The target is YbjK, a DNA-binding transcriptional regulator from Actinomycetes; the sequence shown may be one domain of it.

Target: MTSIGDRRTQVLETAVELVGTRGVRALTHGRIDERSGLPKGSTSNYFRTRAALLAGVCDWIVEQELAELDPSFRPATVEELVVGLSRGIEALTGPARTRTAARLALFLEASHDAELRTAISRGRMMMEAILTAALARLGARDPDVAAAAVAACSEGIILHRVVRHVEIDPYPVIDLVVRAAVGYPGPLPRP

The starting design is a 63-residue minibinder with two helices joined by a serine-rich loop.

Starting design: DDKELKRKIIKFILAEYFFFIIIVFFFGDDGSSSSDSSSKSDKAEDKEKKLVKEFLKYLKEFS

Co-folded model of the target and the binder:
């Protein structure tokens, strides 16, 4: 019943909790063993180095997020997009708040590395191009601005719910911004 | 060791962008069977599919 896989999972869950509540610097093998109630040295049996441990935490977070996706969810309208974004934000910042805080802590740690920033920025530009194309199909009159507004709003709500521990209801904010972004005619012409 | 960690961190952050894309992509791929799609609909769908495919190819570089 309890297997090596179960203890490895316990190590990873404890590691995510430490990073998400106390930051990346709190993540040590000793603290994981102590907090998990595992014998001293247990974490190093699964993750010999700090780099291996951090890599395992990253993989674990992605695996948990994939397991939580609803493959039958298919938003087809502006209203469904608003609902889908709102549900995603609630999931990431409610029951998964500590895991999302761990993501933010790891992202800030990575921000000091120019190679990581370059790769991340390239991926971000690709994501924004996809969002722009989708909003253009939705009928957005200025799809570049619409995409920027929707992404910034979603990310801002996540940040404040996680960092400030506030209970912002995402739905009315997302509803306002998505509807306004789709209807936005673009800036007035300059003389 | 540090290289492997950097690759995992990049993959980790790019996976967040992928989850956001899934919500938007499924919205853009609404409804109709492909046989109901006109050449206009095929063209728009091809553009989005191409962009998603390019993103997934980039993401795989860090697997």
């Amino acid at each position: 019943m309890t297997s090596i896989g179960d203890r490895r999972t316990q190590v990873l869950e404890t590691a995510v909790e430490l990073v998400g509540t106390r930051g990346v610097r709190a993540l040590t093998h000793g603290r994981i063993d102590e907090r998990s109630g595992l014998p001293k040295g247990s974490t190093s049996n699964y993750f010999r180095t700090r780099a291996a441990l951090l890599a395992g935490v990253c993989d674990w977070i992605v695996e948990q997020e994939l397991a939580e996706l609803d493959p039958s969810f298919r938003p087809a309208t502006v209203e469904e997009l608003v609902v889908g974004l709102s549900r995603g934000i609630e999931a990431l910042t409610g029951p998964a708040r500590t895991r999302t805080a761990a993501r933010l802590a790891l992202f800030l740690e990575a921000s000091h590395d120019a190679e990581l920033r370059t790769a991340i920025s390239r991926g971000r530009m690709m994501m924004e191009a996809i969002l722009t194309a989708a909003l253009a199909r939705l009928g957005a009159r200025d799809p570049d601005v619409a995409a920027a507004a929707v992404a910034a709003c979603s990310e801002g709500i996540i940040l404040h719910r996680v960092v400030r521990h506030v209970e912002i209801d995402p739905y009315p904010v997302i509803d306002l911004v998505v509807r306004a972004a789709v209807g936005y005619p673009g800036p007035l012409p300059r003389p | 060791d540090d290289k492997e960690l950097k690759r995992k961190i990049i993959k980790f952050i790019l996976a967040e962008y992928f989850f956001f894309i899934i919500i938007v992509f499924f919205f853009g791929d609404d409804g109709s069977s492909s046989s109901d799609s006109s050449s206009k609909s095929d063209k728009a769908e091809d553009k989005e599919k191409k962009l998603v495919k390019e993103f997934l190819k980039y993401l795989k570089e860090f697997s």

In the modelled complex, helix 1 supplies most of the interface. F12 sits among the target's C58, I61, V62, R103 and L106, while Y17, F20 and I21 gather around the target's M127. Near the start of the helix, K6 and K8 pair with the target's acidic D113, E115 and D59. Helix 2 adds E48, L51, V52, F55 and Y58 along the target's G123 to R137 stretch. Poses and effects alike are worked out by computer, not by experiment. Each variant is compared with the template, the best design so far, and replaces it only when predicted to bind better.

## F12D and F19Y

The F12D and F19Y substitutions are predicted to reduce affinity for the target by a large margin, so the template stays. Both mutations are on helix 1. In the template, F12 packs against the target's C58, I61, V62, R103 and L106, and F19 against its E65 and L69. The model finds no reliable placement for the variant, so its new contacts can't be read. A likely factor is the charge that D12 brings into a mostly nonpolar patch, though the pair doesn't isolate it.

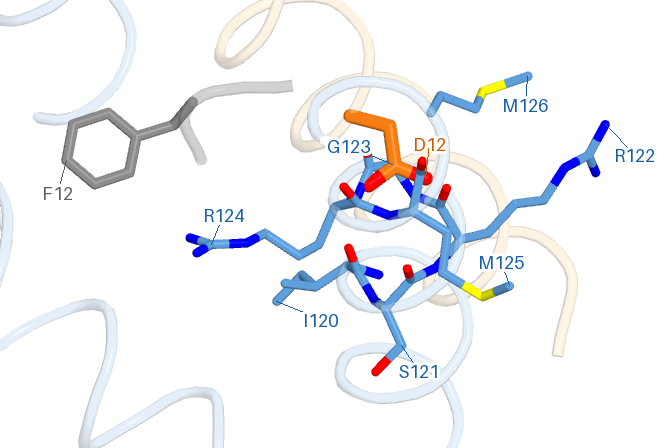
F12D, with the variant laid onto the earlier design's pose, near the target's I120, G123 and R124; the old side chain is gray, the new one orange and the target's residues blue. Throughout, dashed lines are the polar contacts of just the one model drawn; some don't hold up in repeat predictions, and the text doesn't count them.

## D30N and E48L

This is the D30N and E48L variant, and its predicted binding is stronger than the template's. It becomes the new template. Position 30, at the end of helix 1, has no steady target contact before or after. On helix 2, E48 forms a salt bridge with the target's R137 and a side-chain hydrogen bond to the backbone of A134. L48 gives up both and packs on the target's I130, A133 and A134, while the binder's E45 picks up a salt bridge with R137. Leucine probably suits these nonpolar neighbors better than a charged side chain.

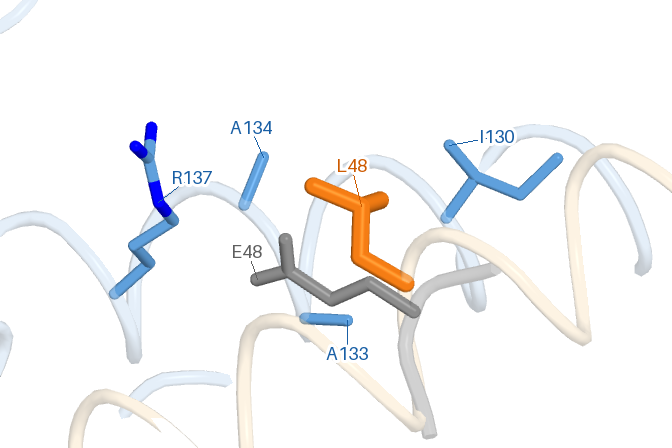
E48L beside the target's I130, A133, A134 and R137.

## F26Y and E54L

With F26Y and E54L installed, the binder is expected to prove inferior to the template, which is kept. F26, near the end of helix 1, packs on the target's P71 and R74; Y26 keeps P71 but loses R74. On helix 2, E54 only grazes the target's M126, and L54 makes no steady contact. The lost R74 contact may contribute, but the two mutations aren't separated.

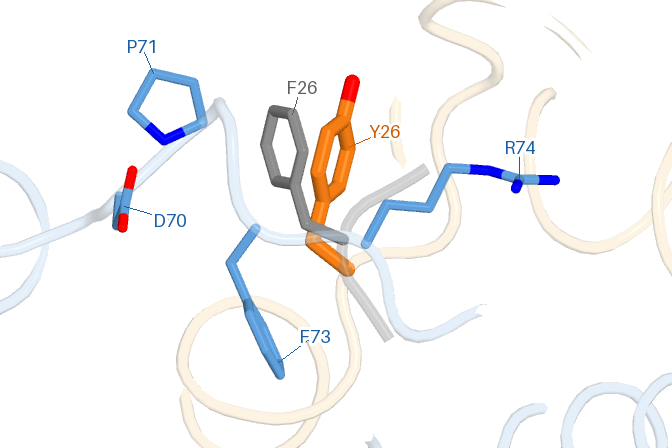
F26Y near the target's D70, P71, F73 and R74.

## E16D and Y17V

E16D and Y17V together are predicted to render the binder far less potent than the template, which remains in place. In helix 1 of the template, E16 forms a salt bridge with the target's R103 and packs on F107, although the target's like-charged E65 is close by. Y17 packs on the target's F107, I120, G123, R124 and M127, and its side chain hydrogen-bonds to the backbone of I120. No dependable pose emerges for the variant. Valine is much smaller than tyrosine and has no hydroxyl, so it probably can't replace those contacts; the share due to E16D is unknown.

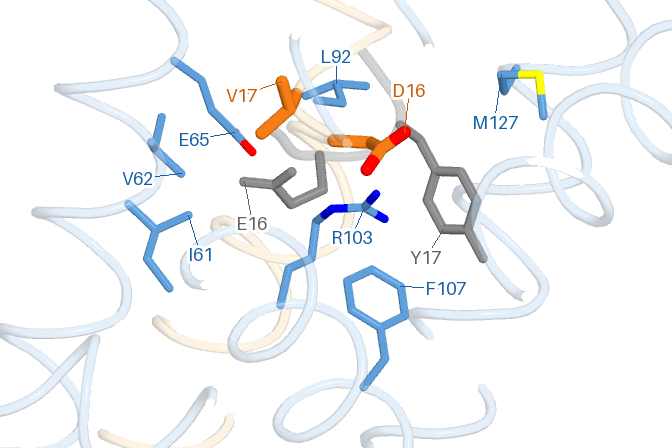
Y17V and E16D, with the variant laid onto the earlier design's pose, near the target's V62, E65, R103, F107 and M127.

## V52I and F55L

Under V52I and F55L, binding to the target is predicted to be far worse, and the template is unchanged. Both positions are on helix 2. V52 packs on the target's I130, and F55 on its M126 and I130. The variant has no pose firm enough to show what replaces them. Losing the broad aromatic ring of F55 may matter, but this pair alone can't say which mutation does the damage.

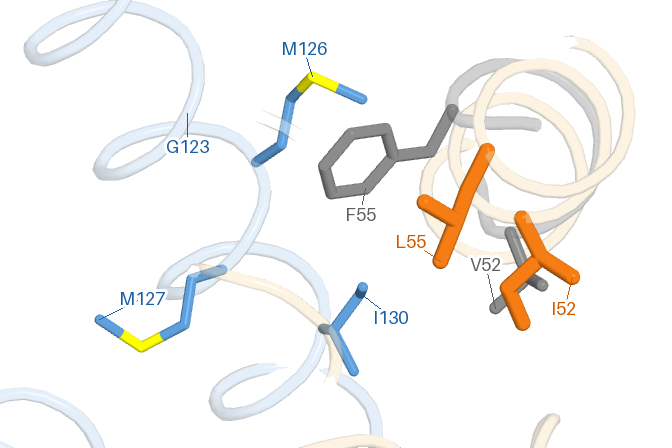
F55L and V52I near the target's G123, M126, M127 and I130.

## F12L and I21A

The F12L and I21A substitutions are predicted to enhance affinity for the target, and the variant becomes the template. L12 stays against the target's C58, I61, V62, R103 and L106, gives up F107, and gains a hydrogen bond from its own backbone to R103. A21 still packs on the target's M127 and I130. Nearby, K8 gains contacts with the target's C58 and D59. The smaller side chain at 21 may ease crowding there, but the gain belongs to the pair.

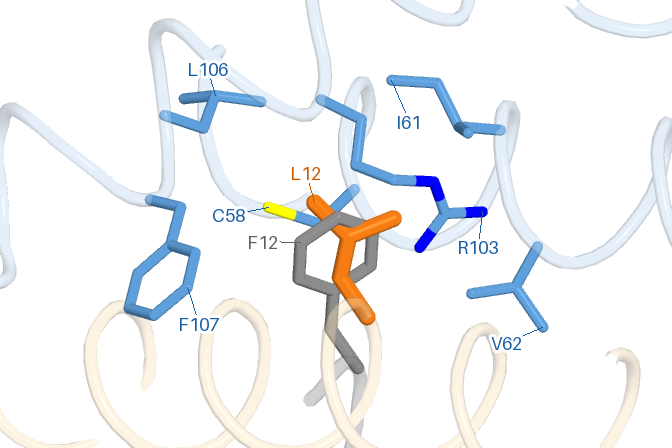
F12L among the target's C58, I61, V62, R103, L106 and F107.

## G31A and A44L

This is the G31A and A44L variant, and its predicted binding is on par with that of the template, which is retained. Position 31, at the end of helix 1, has no steady target contact with either residue. On helix 2, A44 also lacks one, whereas L44 packs on the target's A136 and R137. Meanwhile the binder's G28 loses its backbone hydrogen bond to the target's R74. The new nonpolar contact and the lost hydrogen bond may roughly cancel.

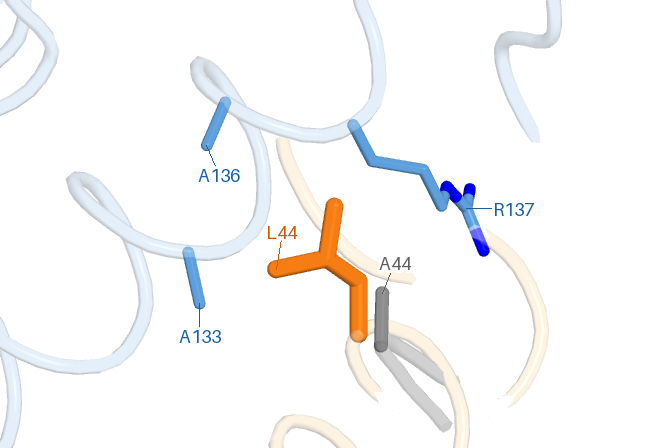
A44L beside the target's A133, A136 and R137.

## E16Q and F27V

With E16Q and F27V installed, the binder is expected to prove equivalent to the template, which carries on. Q16 still packs on the target's R103 but, being uncharged, loses E16's salt bridge. Near the end of helix 1, F27 merely brushes the target's R74; V27 packs on P75 and L138 and forms a backbone-to-backbone hydrogen bond with P75. G28 again loses its backbone bond to R74. These gains may offset the losses.

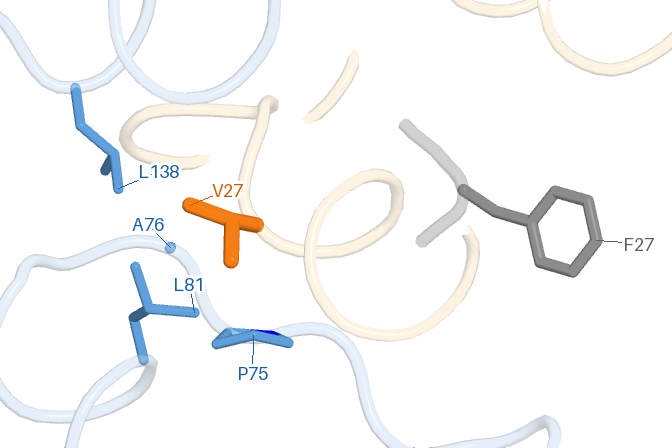
F27V, with the old binder laid onto the new pose, near the target's P75, A76, L81 and L138.

## Y17W and F19A

Y17W and F19A together are predicted to render the binder less potent than the template, which stays. W17 keeps Y17's neighbors on the target: I120, G123, R124 and M127. F19 packs on the target's E65, L66 and L69, but A19 does little more than graze L69. The contacts therefore point toward the loss of bulk at 19, without proving that W17 is harmless.

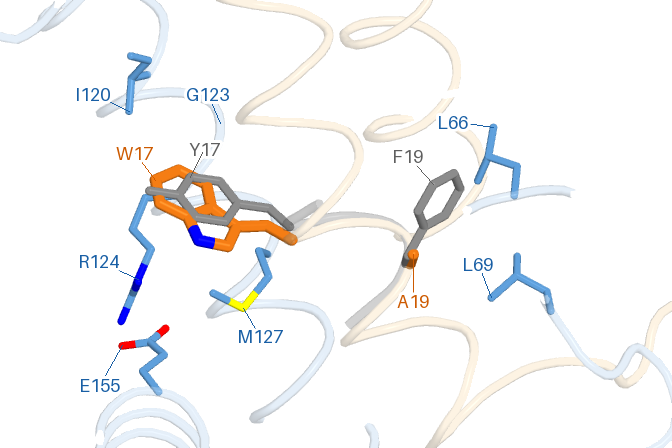
Y17W and F19A near the target's L66, L69, I120, R124 and M127.

## E16Q and V52I

Under E16Q and V52I, binding to the target is predicted to be essentially unaffected, and the template doesn't change. Q16 again packs on the target's R103 without the salt bridge, and I52 packs on I130 just as V52 does. Elsewhere, the binder's V24 loses A134 and G28 loses its backbone bond to R74. Valine and isoleucine are both nonpolar and similar in shape, which may explain why position 52 accepts the swap here. That shifts some suspicion for the earlier V52I and F55L result toward F55L, although the template has changed since.

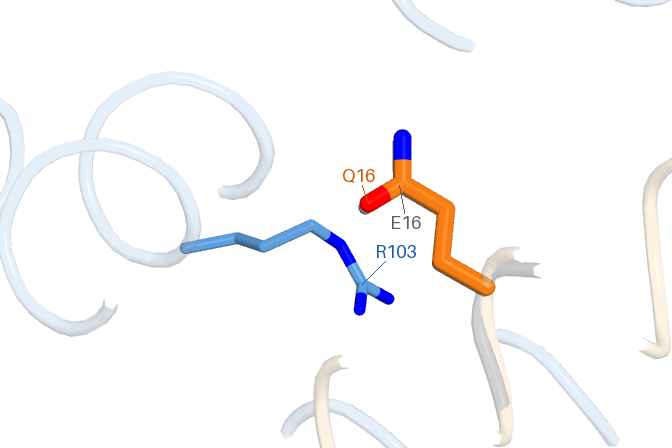
E16Q beside the target's R103.

## F20L and F26W

The F20L and F26W substitutions are predicted to reduce affinity for the target, so the template is kept. F20, in the middle of helix 1, packs on the target's L85, M127, L131, A151 and S154; L20 only skims L131 and E155. W26 gains packing on the target's P71, S72, F73 and R74, plus a side-chain hydrogen bond to the backbone of P71. Those extra contacts don't rescue the variant. The smaller leucine probably fills the space around F20 less well, though W26 can't be cleared.

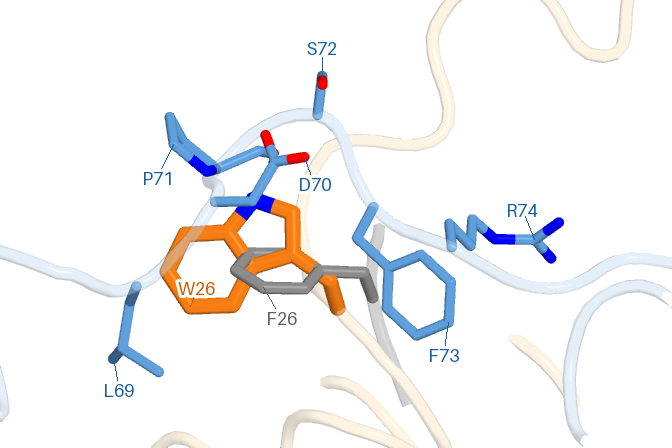
F26W near the target's L69, D70, P71, S72, F73 and R74.

## I10V and L51R

This is the I10V and L51R variant, and its predicted binding is weaker than that of the template, which holds its place. On helix 1, I10 packs on the target's L116 and A119, while the shorter V10 touches A119 and I120. On helix 2, L51 packs on the target's A129 and I130; R51 keeps A129, adds a side-chain hydrogen bond to its backbone and loses I130. The binder's I9 also loses A110 and L116. Putting a charge at a nonpolar contact is a plausible cost, but the effects of the two mutations aren't separated.

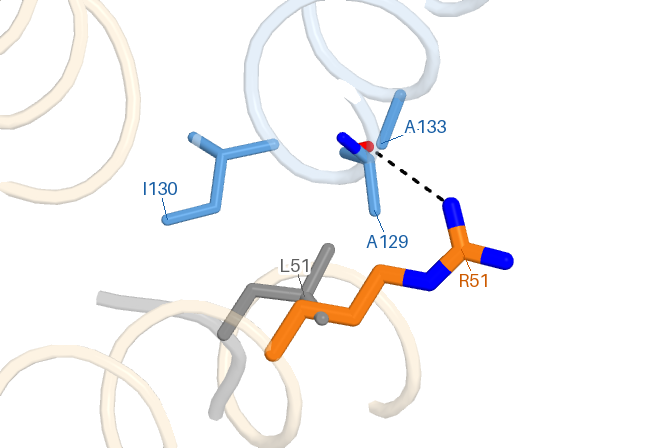
L51R near the target's A129, I130 and A133.

## F27A and G28A

With F27A and G28A installed, the binder is expected to prove superior, and the variant becomes the template. F27 barely meets the target's R74, whereas A27 packs on P75 and L81 and forms a backbone-to-backbone hydrogen bond with P75. G28 gives up its backbone bond to R74, and A28 packs on the target's A134 and R137 instead. Alanine favors helix more than glycine does, which may steady this end of helix 1. The credit stays with the pair.

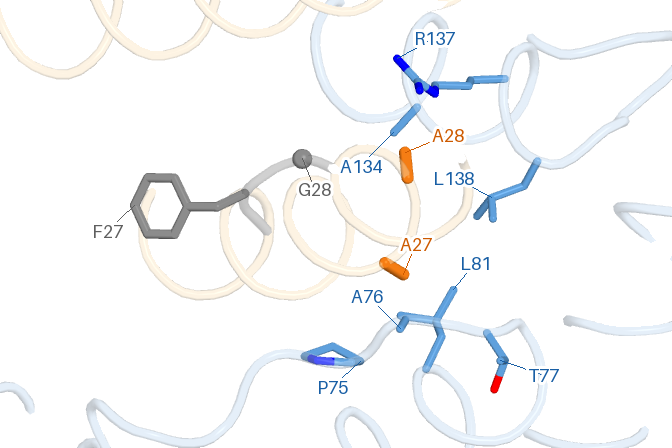
F27A and G28A, with the old binder laid onto the new pose, near the target's P75, L81, A134, R137 and L138.

## A21F and F62I

A21F and F62I together are predicted to render the binder far less potent than the template, which remains. A21 packs on the target's M127 and I130; F21 reaches M127 and L131, and the whole binder shifts in its pose. K6 loses the target's D113, K8 loses C58 and I9 loses A110. At the end of helix 2, F62 hardly touches A119, and I62 has no steady contact. The likeliest reading is that a large ring at 21 doesn't fit the existing arrangement.

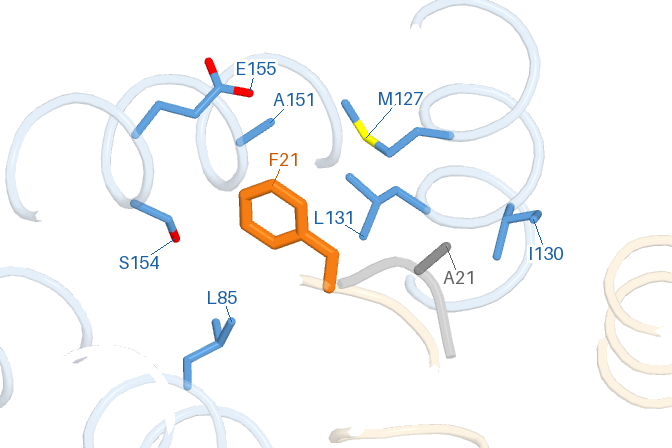
A21F near the target's L85, M127, I130, L131 and A151.

## E16F and F26K

Under E16F and F26K, binding to the target is predicted to be about the same, so the template stands. F16 loses the salt bridge but packs on the target's L92, R103 and I158. K26 keeps P75, loses R74 and gains a side-chain hydrogen bond to the backbone of D70. Elsewhere, F20 loses M127 and A27 loses its backbone bond with P75. The new nonpolar and polar contacts may balance what is lost.

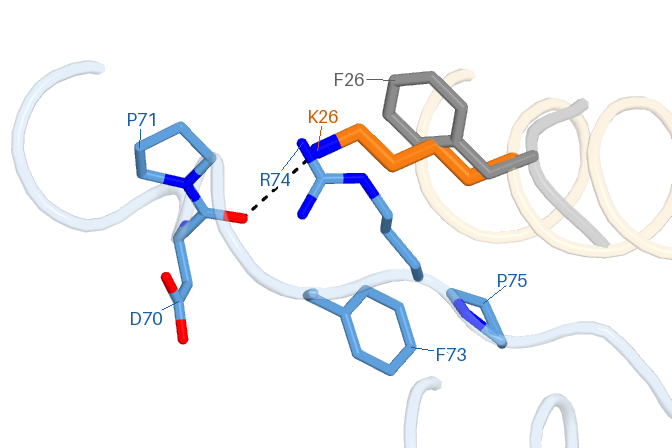
F26K near the target's D70, P71, F73, R74 and P75.

## F26N and A27V

The F26N and A27V substitutions are predicted to be neutral with respect to affinity for the target, and the template is unchanged. N26 swaps packing on the target's R74 and P75 for side-chain hydrogen bonds to the backbones of D70, P71 and F73, and a bond from its own backbone to R74. V27 loses A27's contacts with P75 and L81 and barely reaches R74. The polar gains at 26 may make up for the losses at 27.

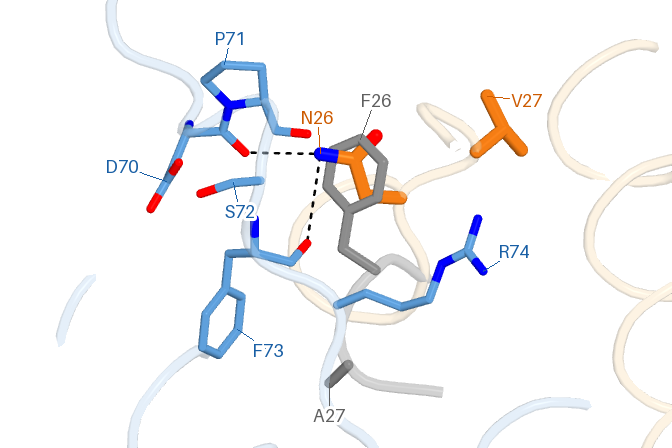
F26N and A27V, with the old binder laid onto the new pose, near the target's D70, P71, S72, F73 and R74.

## L12I and F26I

This is the L12I and F26I variant, and its predicted binding is far weaker than that of the template, which is kept. I12 touches the same target residues as L12: C58, I61, V62, R103 and L106. I26 packs on F73 and R74 but loses P75. Farther along helix 1, L5 loses the target's A55 and F20 loses M127. These changes don't account for so large a drop, and the responsible mutation can't be identified.

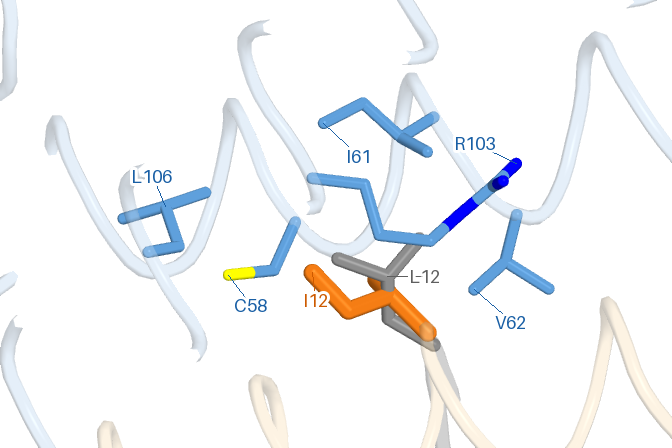
L12I among the target's C58, I61, V62, R103 and L106.

## E45F and F62Y

With E45F and F62Y installed, the binder is expected to prove equivalent to the template, which is retained. On helix 2, E45 only grazes the target's R137, while F45 packs on it. Y62 touches A119 as lightly as F62 does. On helix 1, I13 loses R103 and L14 loses G123. Neither mutated position has much contact to lose, which may be why the effect is small.

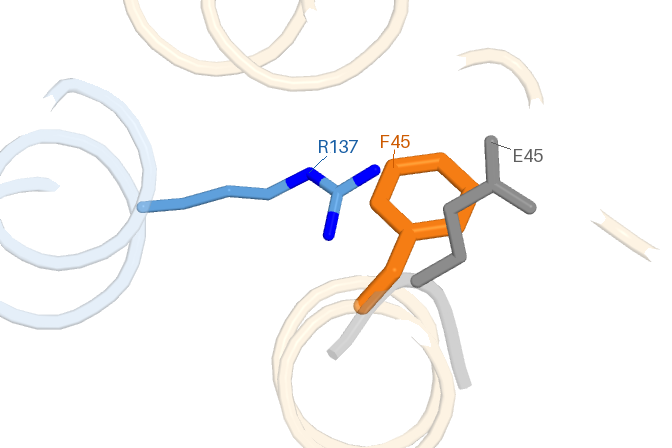
E45F beside the target's R137.

## The resulting design

The best design is the F27A and G28A variant, which also carries D30N, E48L, F12L and I21A. It is predicted to bind far better than the starting design, with a confidently modelled interface.

Final design: DDKELKRKIIKLILAEYFFFAIIVFFAADNGSSSSDSSSKSDKAEDKLKKLVKEFLKYLKEFS

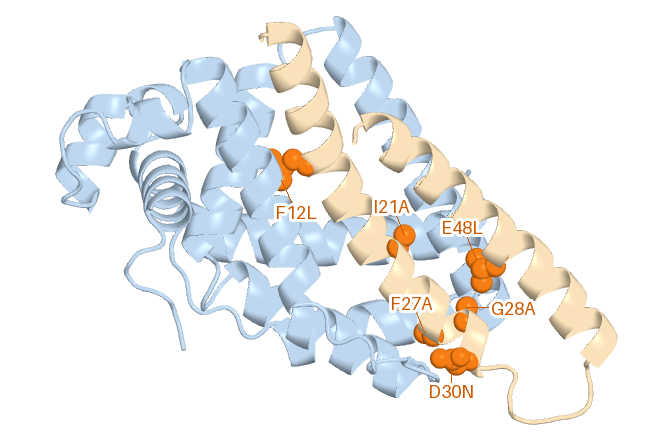
The whole final complex, with the target in pale blue, the binder in pale orange and the side chains that differ from the start as orange spheres.

## What this target wants from a binder

The predictions favor a largely nonpolar helix 1 with side chains sized to their surroundings. Leucine is the best residue tried at 12, against the target's C58, I61, V62, R103 and L106; aspartate and isoleucine there both appear in much weaker pairs. Position 21 favors alanine, since phenylalanine comes with a shifted pose and a large predicted loss. Large aromatics are favored at 17, 19 and 20, where every pair that changes one is predicted to be weaker, though no mutation there is tested alone.

On helix 2, leucine is favored at 48 and 51, facing the target's I130 and its neighbors, and phenylalanine at 55. Position 52 accepts valine or isoleucine. Small residues at 27 and 28 suit the region around the target's P75, L81, A134 and R137.

Other positions are more forgiving. Position 16 tolerates glutamine or phenylalanine, so the salt bridge to the target's R103 seems dispensable. Position 26 tolerates lysine or asparagine, each tried with a partner, while tyrosine, tryptophan and isoleucine appear only in weaker pairs. K6 and K8 match the target's acidic D113, E115 and D59, but they are never varied, so their importance is untested.

The main things to avoid are charges at nonpolar contacts such as 12 and 51, extra bulk at 21, and trimming the aromatics in the middle of helix 1. More contacts alone are a poor guide: W26 gains several in a variant that is still predicted to be weaker.